The starting design is an antibody Fv that sits across a loop and the neighbouring helix and strands of its target, a DUF2007 domain-containing protein from Bacteroidota. All structures here are models, and whether an edit strengthens, weakens or preserves binding is decided by computation, not measurement.

Target sequence: MEKDWKKIQVYNSAVEAEIVKQMLEENGVHAVLLNKQDSSYLFGKIELYVHEDMEQEALRLIKDNEENNIGAEDVN

Starting design: VH: EVQLQQSGPELVQPGASVKISCKTSGYNFLWLIMHWVKQSHGKSLEWIGGIRLDSDLASYKQSFKDKATLTVDKSSSTAYMELNSLTSEDSAVYYCATSNLDYWGQGTLVTVSA VL: DILLTQSPAILSVSPGERVSFSCRASQSIEDDLHWFQQRINGSPRLLIEYAYIKGSGIPSRFSGSGSGTDFTLTINSVESEDIADYYCQQDHSLPYTFGSGTKLEIK

Folding the sequences together gives this model.
């Protein structure tokens, strides 16, 4: 990653990471996934980066998205 | 919120086996890795191994490869760790924890009496 | 195996003081260092992941720093509820390893 990008989350599921990236981009936040998972190994990482100017907005959107989805399905 | 509920304490004799359960709720079970961690009384934490819950593929610390077996029952969203050939050195609290060790079970005390 | 060395073994401070916990790795682990709190009779609780990213719901008085081999957890103003054992842990390479812990006591 070049200057101006900040790692804000790390995932172990590619499905989860892609869902979050798509949500951010639908809300106007540019996001990049850096996939460090080895296809032959179990515990690799997928890192989510956003531009540093968008860090706080991205974190807010991620929190709101988690509350909305969890609240609708699995809060209890 | 992810919740991990472990099975209750075990008091067993040397040479026995125990199977500890860890039931998961509140998250997409197949997105998780389940890790297992040992904590002997008054000592630090020791990673035993982990298992991907979608594929059942497991990896173990070398010292636990002949001691522990990790399995999963996807239909009940439950992960298991079986400890075999128990000795007094296996007496400890055992935890399950998710993926990035961000959610932990309450711990299962195993006591191996002489 | 990557050895994590925590120092000191015990920290004893007064409420409101700033406290720092040290963790040193036997080889570079980049930023793959995480900090946990364990209160008496409790399960470990993630405080900081990847050296500096706060876990969910973690109070602002906690912060982490460092990279490579030297890492620090800081509590800016200690509160009585912070009485606990603190552990560092690495997931840079298998097997994952933990430090021996630092006990925080409040005078």
């Amino acid at each position: 990653m070049e200057k101006d990008w900040k790692k804000i989350q790390v995932y172990n599921s590619a499905v989860e990471a892609e869902i979050v990236k798509q949500m951010l981009e639908e809300n106007g936040v540019h996001a990049v996934l850096l996939n460090k998972q080895d296809s032959s190994y179990l515990f690799g990482k997928i890192e989510l980066y956003v531009h540093e100017d968008m860090e706080q907005e991205a974190l807010r959107l991620i929190k709101d998205n988690e509350e909305n989805n969890i609240g609708a399905e699995d809060v209890n | 919120e992810v919740q991990l509920q472990q099975s209750g304490p075990e008091l067993v004799q040397p040479g026995a086996s125990v199977k500890i359960s860890c039931k998961t709720s509140g998250y997409n079970f197949l997105w998780l890795i389940m890790h297992w961690v040992k904590q002997s009384h008054g000592k630090s934490l020791e990673w035993i191994g982990g298992i991907r819950l979608d594929s059942d593929l497991a990896s173990y610390k070398q010292s636990f490869k002949d001691k522990a077996t990790l399995t999963v029952d996807k239909s009940s969203s439950t992960a298991y760790m079986e400890l075999n050939s128990l000795t007094s050195e296996d007496s400890a609290v055992y935890y399950c924890a998710t993926s990035n060790l961000d959610y932990w079970g309450q711990g299962t005390l195993v006591t191996v009496s002489a | 195996d990557i050895l994590l060395t925590q120092s000191p073994a015990i920290l004893s401070v007064s409420p409101g003081e700033r406290v720092s916990f040290s963790c040193r790795a036997s080889q570079s682990i980049e930023d793959d260092l995480h900090w946990f709190q364990q209160r008496i009779n409790g399960s470990p609780r993630l405080l900081i992941e990847y050296a500096y990213i706060k876990g969910s719901g973690i109070p602002s008085r906690f912060s982490g720093s460092g990279s490579g081999t030297d890492f620090t957890l800081t509590i800016n103003s200690v509160e009585s509820e912070d009485i606990a054992d603190y552990y560092c842990q690495q997931d840079h390479s298998l097997p994952y390893t933990f430090g021996s812990g630092t006990k925080l006591e409040i005078k």

Residues are numbered sequentially along each chain, not by an antibody convention. Heavy-chain I33, H35, W47, R52 and S59 surround the target's loop residue F43, together with light-chain L94 and Y96. Heavy-chain W31 lies against the target helix, while light-chain D31 and D91 form salt bridges with target K7 and K45. Each candidate is compared with the baseline, the best design so far.

The first candidate carries light-chain D31Y and Y96V. D31 pairs with target K7, and Y96 rests against target F43. What do these edits do to the interaction?

Prediction: They loosen it greatly. No reliable pose emerges, plausibly because a charge pair and an aromatic contact disappear together.

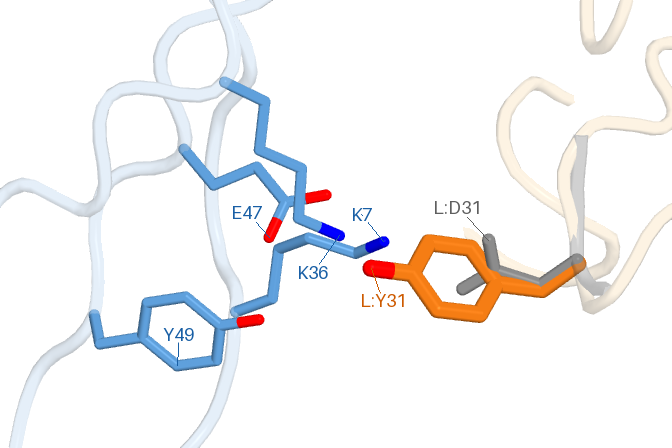
Light-chain D31Y near target K7 and E47, with the old side chain gray, the new one orange and target residues blue. These views use one predicted model apiece and draw its polar contacts as dashes; the text counts only contacts that most of the models share.

Heavy-chain I33 packs against target N12 and F43, while I51 only grazes F43. The claim is that I33V with I51R would impair recognition. Is it true?

Prediction: Not true; recognition improves, and this becomes the baseline. V33 keeps both contacts, and R51 stays peripheral. Heavy-chain R52 moves its backbone hydrogen bond from target L42 to F43, and light-chain I53 gains target I8. The smaller valine may let the loop settle, though neither edit is tested alone.

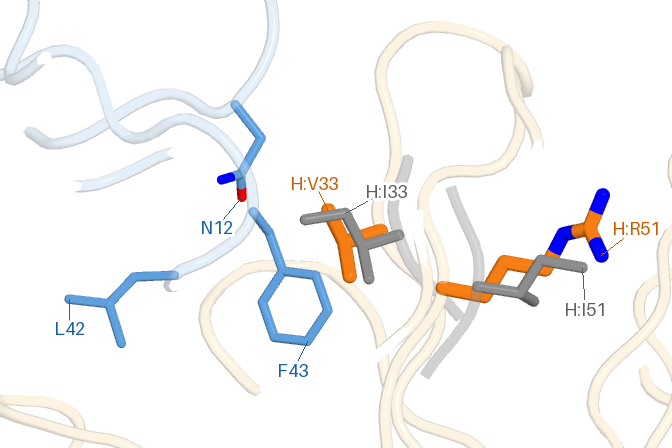
Heavy-chain I33V and I51R with target N12, L42 and F43.

Heavy-chain W31 covers target S13, V15, E16 and I19, whereas D56 has no lasting contact. Do W31F and D56G compromise recognition?

Prediction: Yes, recognition suffers. The smaller ring no longer reaches I19, and G56 makes no contact. Glycine could also make CDR-H2 more flexible, so the cause is uncertain.

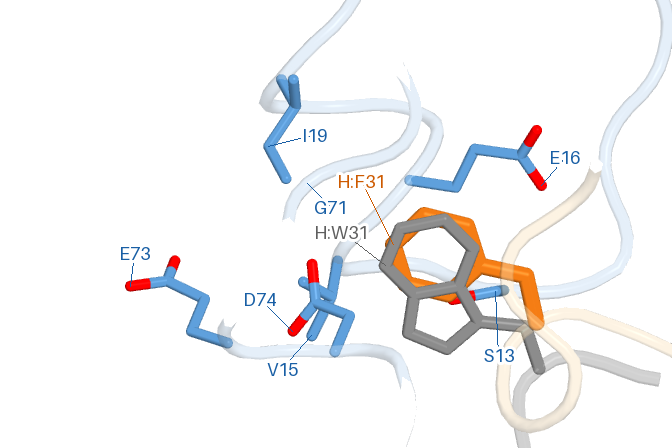
Heavy-chain W31F with target S13, V15, E16 and I19.

Heavy-chain R52 hydrogen-bonds to the backbone of target N12 and F43, and S99 brushes N12. True or false: R52T with S99Y makes a weaker binder?

Prediction: True, a far weaker one, with no dependable pose. Threonine is probably too short to replace arginine's bonds, and tyrosine may crowd N12.

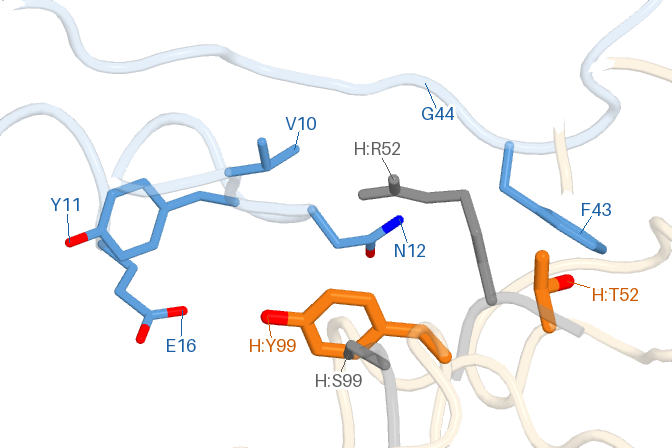
Heavy-chain S99Y and R52T with target N12 and F43.

Heavy-chain G26 has no stable contact, and light-chain I53 leans on target I8. How do G26V and I53V affect the interaction?

Prediction: They loosen it. V53 only skims target K7 and I8, and V26 skims target G71 and A72. Heavy-chain Y27 loses its hydrogen bond to target E16, and light-chain D32 sits near the like-charged target E47. Thinner packing and repulsion may both contribute.

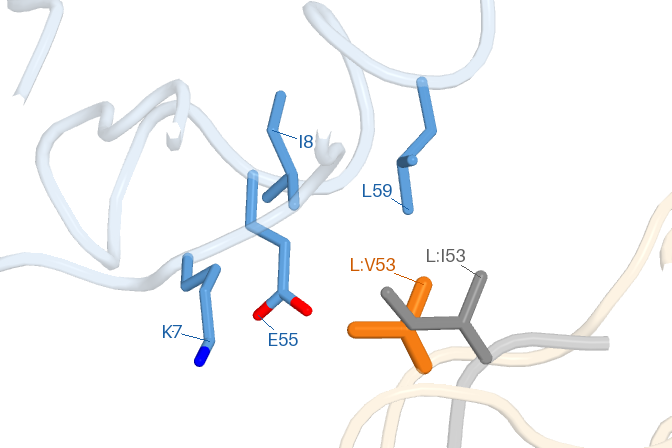
Light-chain I53V with target K7 and I8.

Heavy-chain W31F returns at the helix, now with light-chain A51T, at a position with no steady target contact. Would it be true to say they impair recognition?

Prediction: Not true; recognition stays about steady, and the baseline is kept. F31 again misses target I19, and T51 adds no contact. That loss seems tolerable, pointing to D56G in the earlier pairing, unless T51 compensates here.

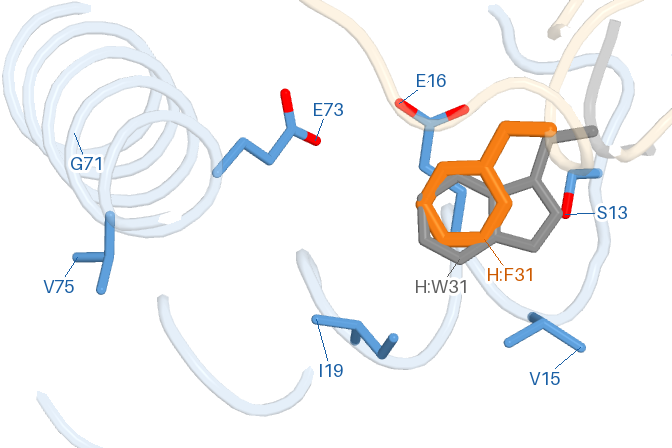
Heavy-chain W31F beside target V15, E16 and I19.

Heavy-chain N28 grazes target E73, and V33 packs against target N12 and F43. Is recognition compromised by N28I with V33N?

Prediction: Yes, severely. The pose shifts, I28 has no stable contact, and N33 keeps only F43. Heavy-chain Y27 and W31 lose target E16 and I19, respectively. A polar amide probably suits this site less than a branched hydrocarbon does.

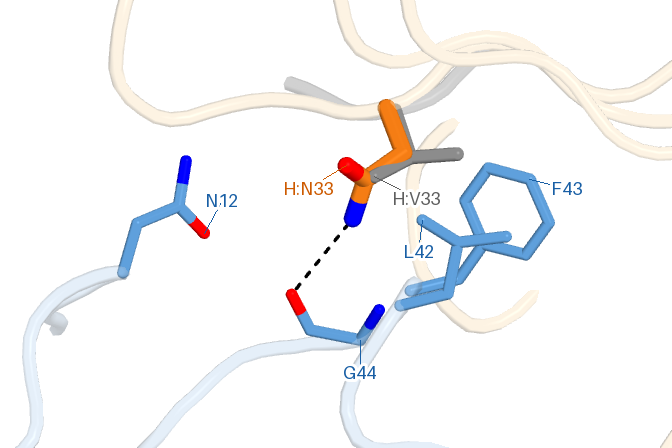
Heavy-chain V33N with target N12 and F43.

Heavy-chain L53 makes no lasting contact, and S99 lightly touches target N12. True or false: L53A with S99N weakens binding?

Prediction: False, binding strengthens, and both edits join the baseline. A53 remains out of contact, N99 still just brushes N12, and light-chain L94 loses target Y41. The contacts do not explain the gain.

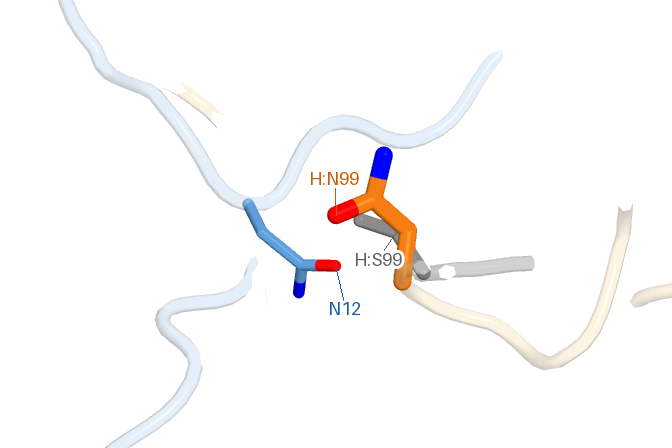
Heavy-chain S99N beside target N12.

Heavy-chain G50 lies at the edge of target F43. Light-chain D31 pairs with target K7, though it is also near the acidic E47. What happens to the interaction with G50V and D31W?

Prediction: It loosens sharply. W31 packs against K7 but cannot form a salt bridge. V50 meets F43, which loses heavy-chain H35, W47 and its hydrogen bond from R52. Valine likely takes up room that the target's ring needs.

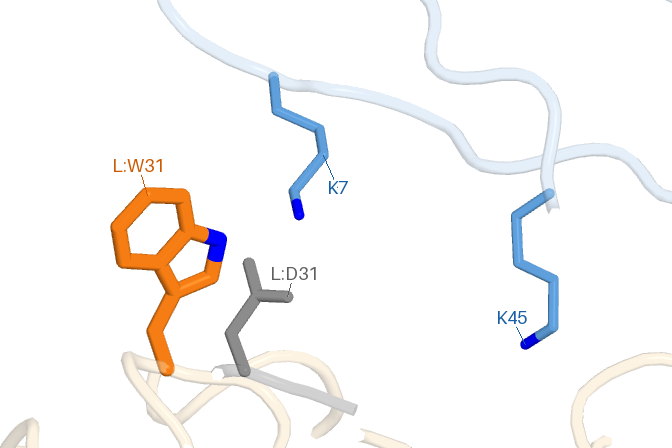
Light-chain D31W with target K7 and K45.

The same positions, beside target F43 and K7, now receive heavy-chain G50L and light-chain D31H. Does the statement that they impair recognition hold?

Prediction: It does, and the loss is large. No trustworthy pose is found, consistent with a crowded F43 pocket, a missing negative charge, or both.

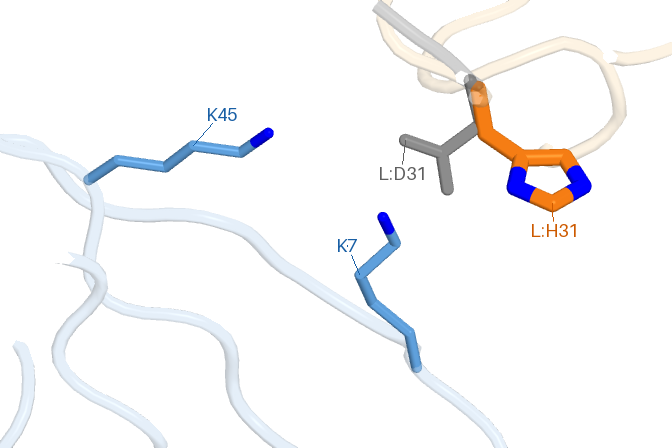
Light-chain D31H with target K7 and K45.

Heavy-chain S59 borders target F43, and light-chain I53 lies on target K7 and I8. Do S59H and I53F compromise recognition?

Prediction: Yes, badly. H59 keeps F43 and adds packing and a hydrogen bond with target Y41, but F53 loses I8 and heavy-chain L57 loses target L42. The bulkier rings may disturb the fit more than the new bond repays.

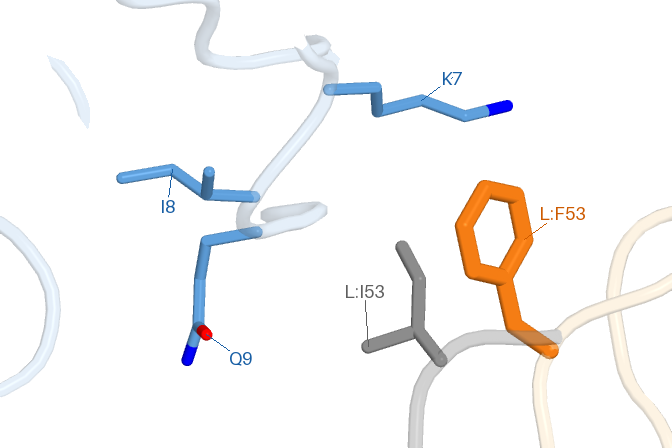
Light-chain I53F with target K7, I8 and Q9.

Heavy-chain W31 spans the target helix, and H35 lines the pocket for target F43. True or false: W31H with H35Y gives a weaker binder?

Prediction: True, much weaker, and the pose cannot be placed with confidence. Histidine offers the helix less nonpolar surface, while tyrosine may overfill the pocket.

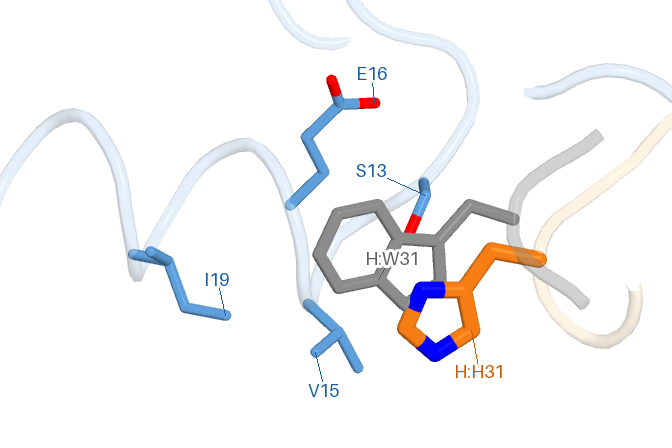
Heavy-chain W31H with target S13, V15, E16 and I19.

Heavy-chain N100 grazes target N12, and light-chain D31 forms its salt bridge with target K7. What do N100S and D31R do to the interaction?

Prediction: They loosen it. The antibody takes a different pose, with S100 hydrogen-bonded to target K7 and E47 and R31 out of steady contact. Placing a positive charge opposite lysine probably disfavors the original arrangement.

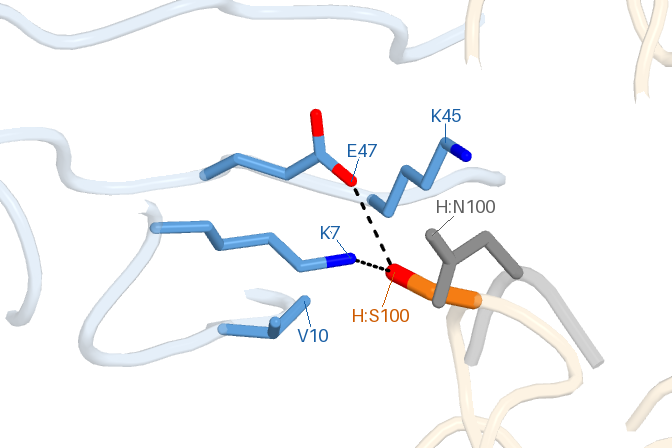
Heavy-chain N100S with target K7 and E47.

Heavy-chain V33 touches target N12 and F43, while light-chain E30 has no persistent partner. Suppose V33P with E30Y is said to impair recognition. Is that so?

Prediction: Yes, recognition is greatly impaired. In a different pose, P33 meets target L42 and F43 but loses N12, and Y30 finds no partner. Proline's constrained backbone may distort this wall of the pocket.

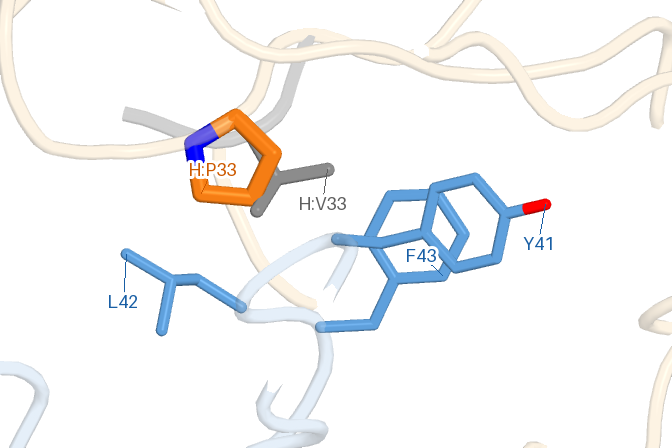
Heavy-chain V33P with target Y41, L42 and F43.

Light-chain A51 has no steady contact. In the current baseline, light-chain D91 no longer pairs with target K45 and only brushes Y41. Do A51T and D91N compromise recognition?

Prediction: No, recognition improves, and the candidate becomes the baseline. Neither position gains a contact, but heavy-chain N100 now hydrogen-bonds to target N12. A51T brought no gain alongside W31F, so removing an unpaired charge at 91 may be what helps.

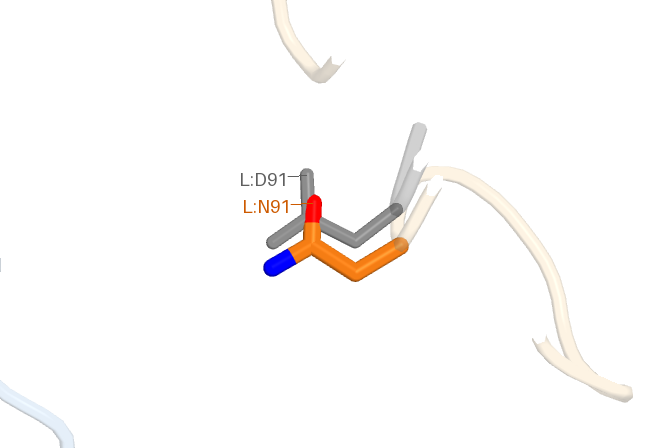
Light-chain D91N, with no target residue close enough to be drawn.

Light-chain Y50 packs against target V10 and K45, and I53 against target K7 and I8. True or false: Y50M with I53L weakens binding?

Prediction: True, and by a lot. The pose shifts, M50 trades K45 for K7, and L53 keeps only I8. Heavy-chain N100 loses its bond to target N12, and light-chain D32 approaches target E47. These strands seem to need particular shapes as well as hydrophobicity.

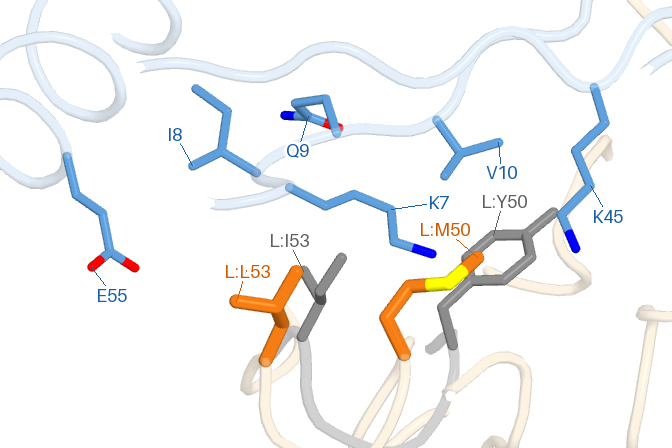
Light-chain Y50M and I53L with target K7, I8, V10 and K45.

Heavy-chain Y27 packs against and hydrogen-bonds to target E16, and light-chain L94 rests on target L42. How does the interaction respond to Y27F and L94I?

Prediction: It holds with little change, and the baseline stays. F27 leaves E16 and grazes target A72, I94 only skims target F43, and heavy-chain N100 loses its bond to target N12. These contacts appear dispensable, which also cautions against crediting that bond for the earlier gain.

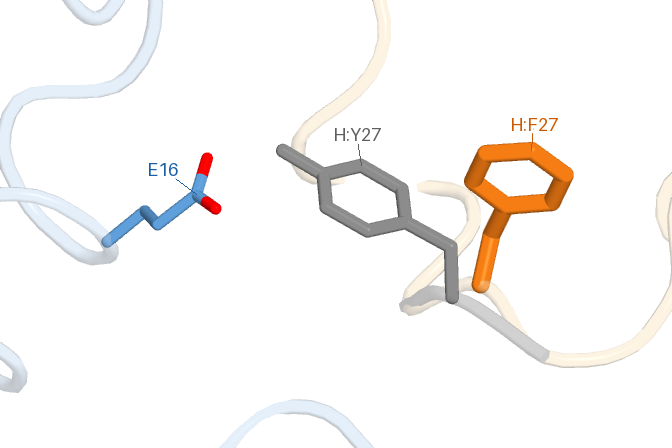
Heavy-chain Y27F beside target E16.

Light-chain D32 hydrogen-bonds to target Y41 and pairs with K45, while Y96 packs against target F43. Is it true that D32Q with Y96R would impair recognition?

Prediction: True, it is heavily impaired. In a different pose, Q32 barely reaches target S39, and R96 bonds to target D38 and S40. The new salt bridge with D38 apparently cannot make up for the lost K45 pairing and aromatic packing.

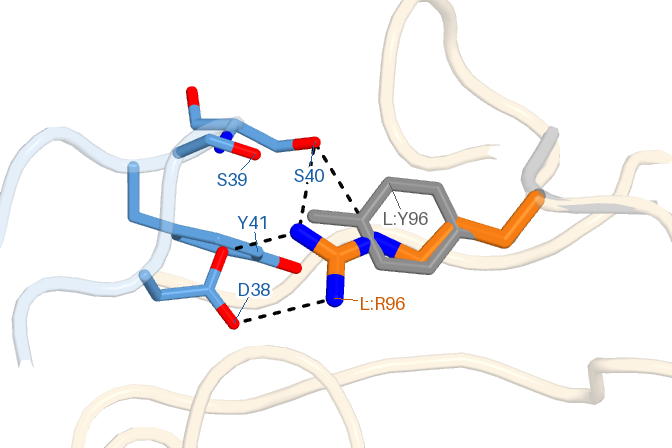
Light-chain Y96R with target D38, S40 and Y41.

The best design overall carries heavy-chain I33V, I51R, L53A and S99N with light-chain A51T and D91N. It is predicted to bind far better than the start, with a confidently modelled interface.

Final design: VH: EVQLQQSGPELVQPGASVKISCKTSGYNFLWLVMHWVKQSHGKSLEWIGGRRADSDLASYKQSFKDKATLTVDKSSSTAYMELNSLTSEDSAVYYCATNNLDYWGQGTLVTVSA VL: DILLTQSPAILSVSPGERVSFSCRASQSIEDDLHWFQQRINGSPRLLIEYTYIKGSGIPSRFSGSGSGTDFTLTINSVESEDIADYYCQQNHSLPYTFGSGTKLEIK

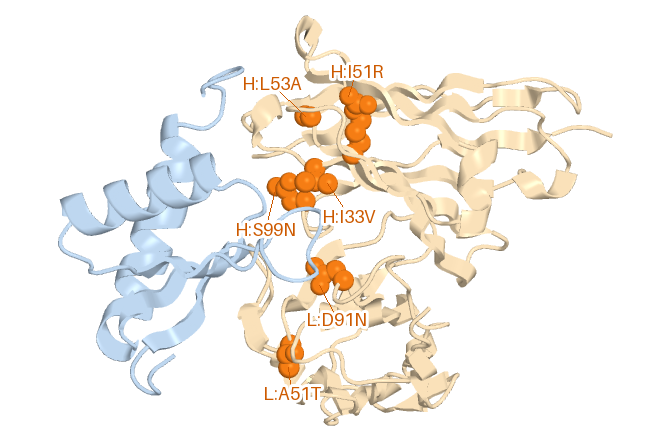
The final complex, with the target pale blue, the binder pale orange and side chains that differ from the start as orange spheres.

Since edits came in pairs, preferences at single positions are inferences. The predictions favor a snug pocket for target F43, with a small nonpolar residue at heavy-chain 33, glycine at heavy-chain 50, and heavy-chain H35, W47 and S59 plus light-chain Y96 as walls. Heavy-chain R52 supplies the long side chain that bonds to the target backbone.

Around that pocket, they favor acids at light-chain 31 and 32 facing target K7 and K45, light-chain Y50 and I53 on the strands, and tryptophan, or possibly phenylalanine, at heavy-chain 31 on the helix. Neutral asparagine suits heavy-chain 99 and light-chain 91, while heavy-chain 27 and light-chain 94 tolerate conservative edits. The models argue against adding bulk to the F43 pocket, placing asparagine or proline at heavy-chain 33, reshaping the strand contacts, and removing the acids that meet the target's lysines.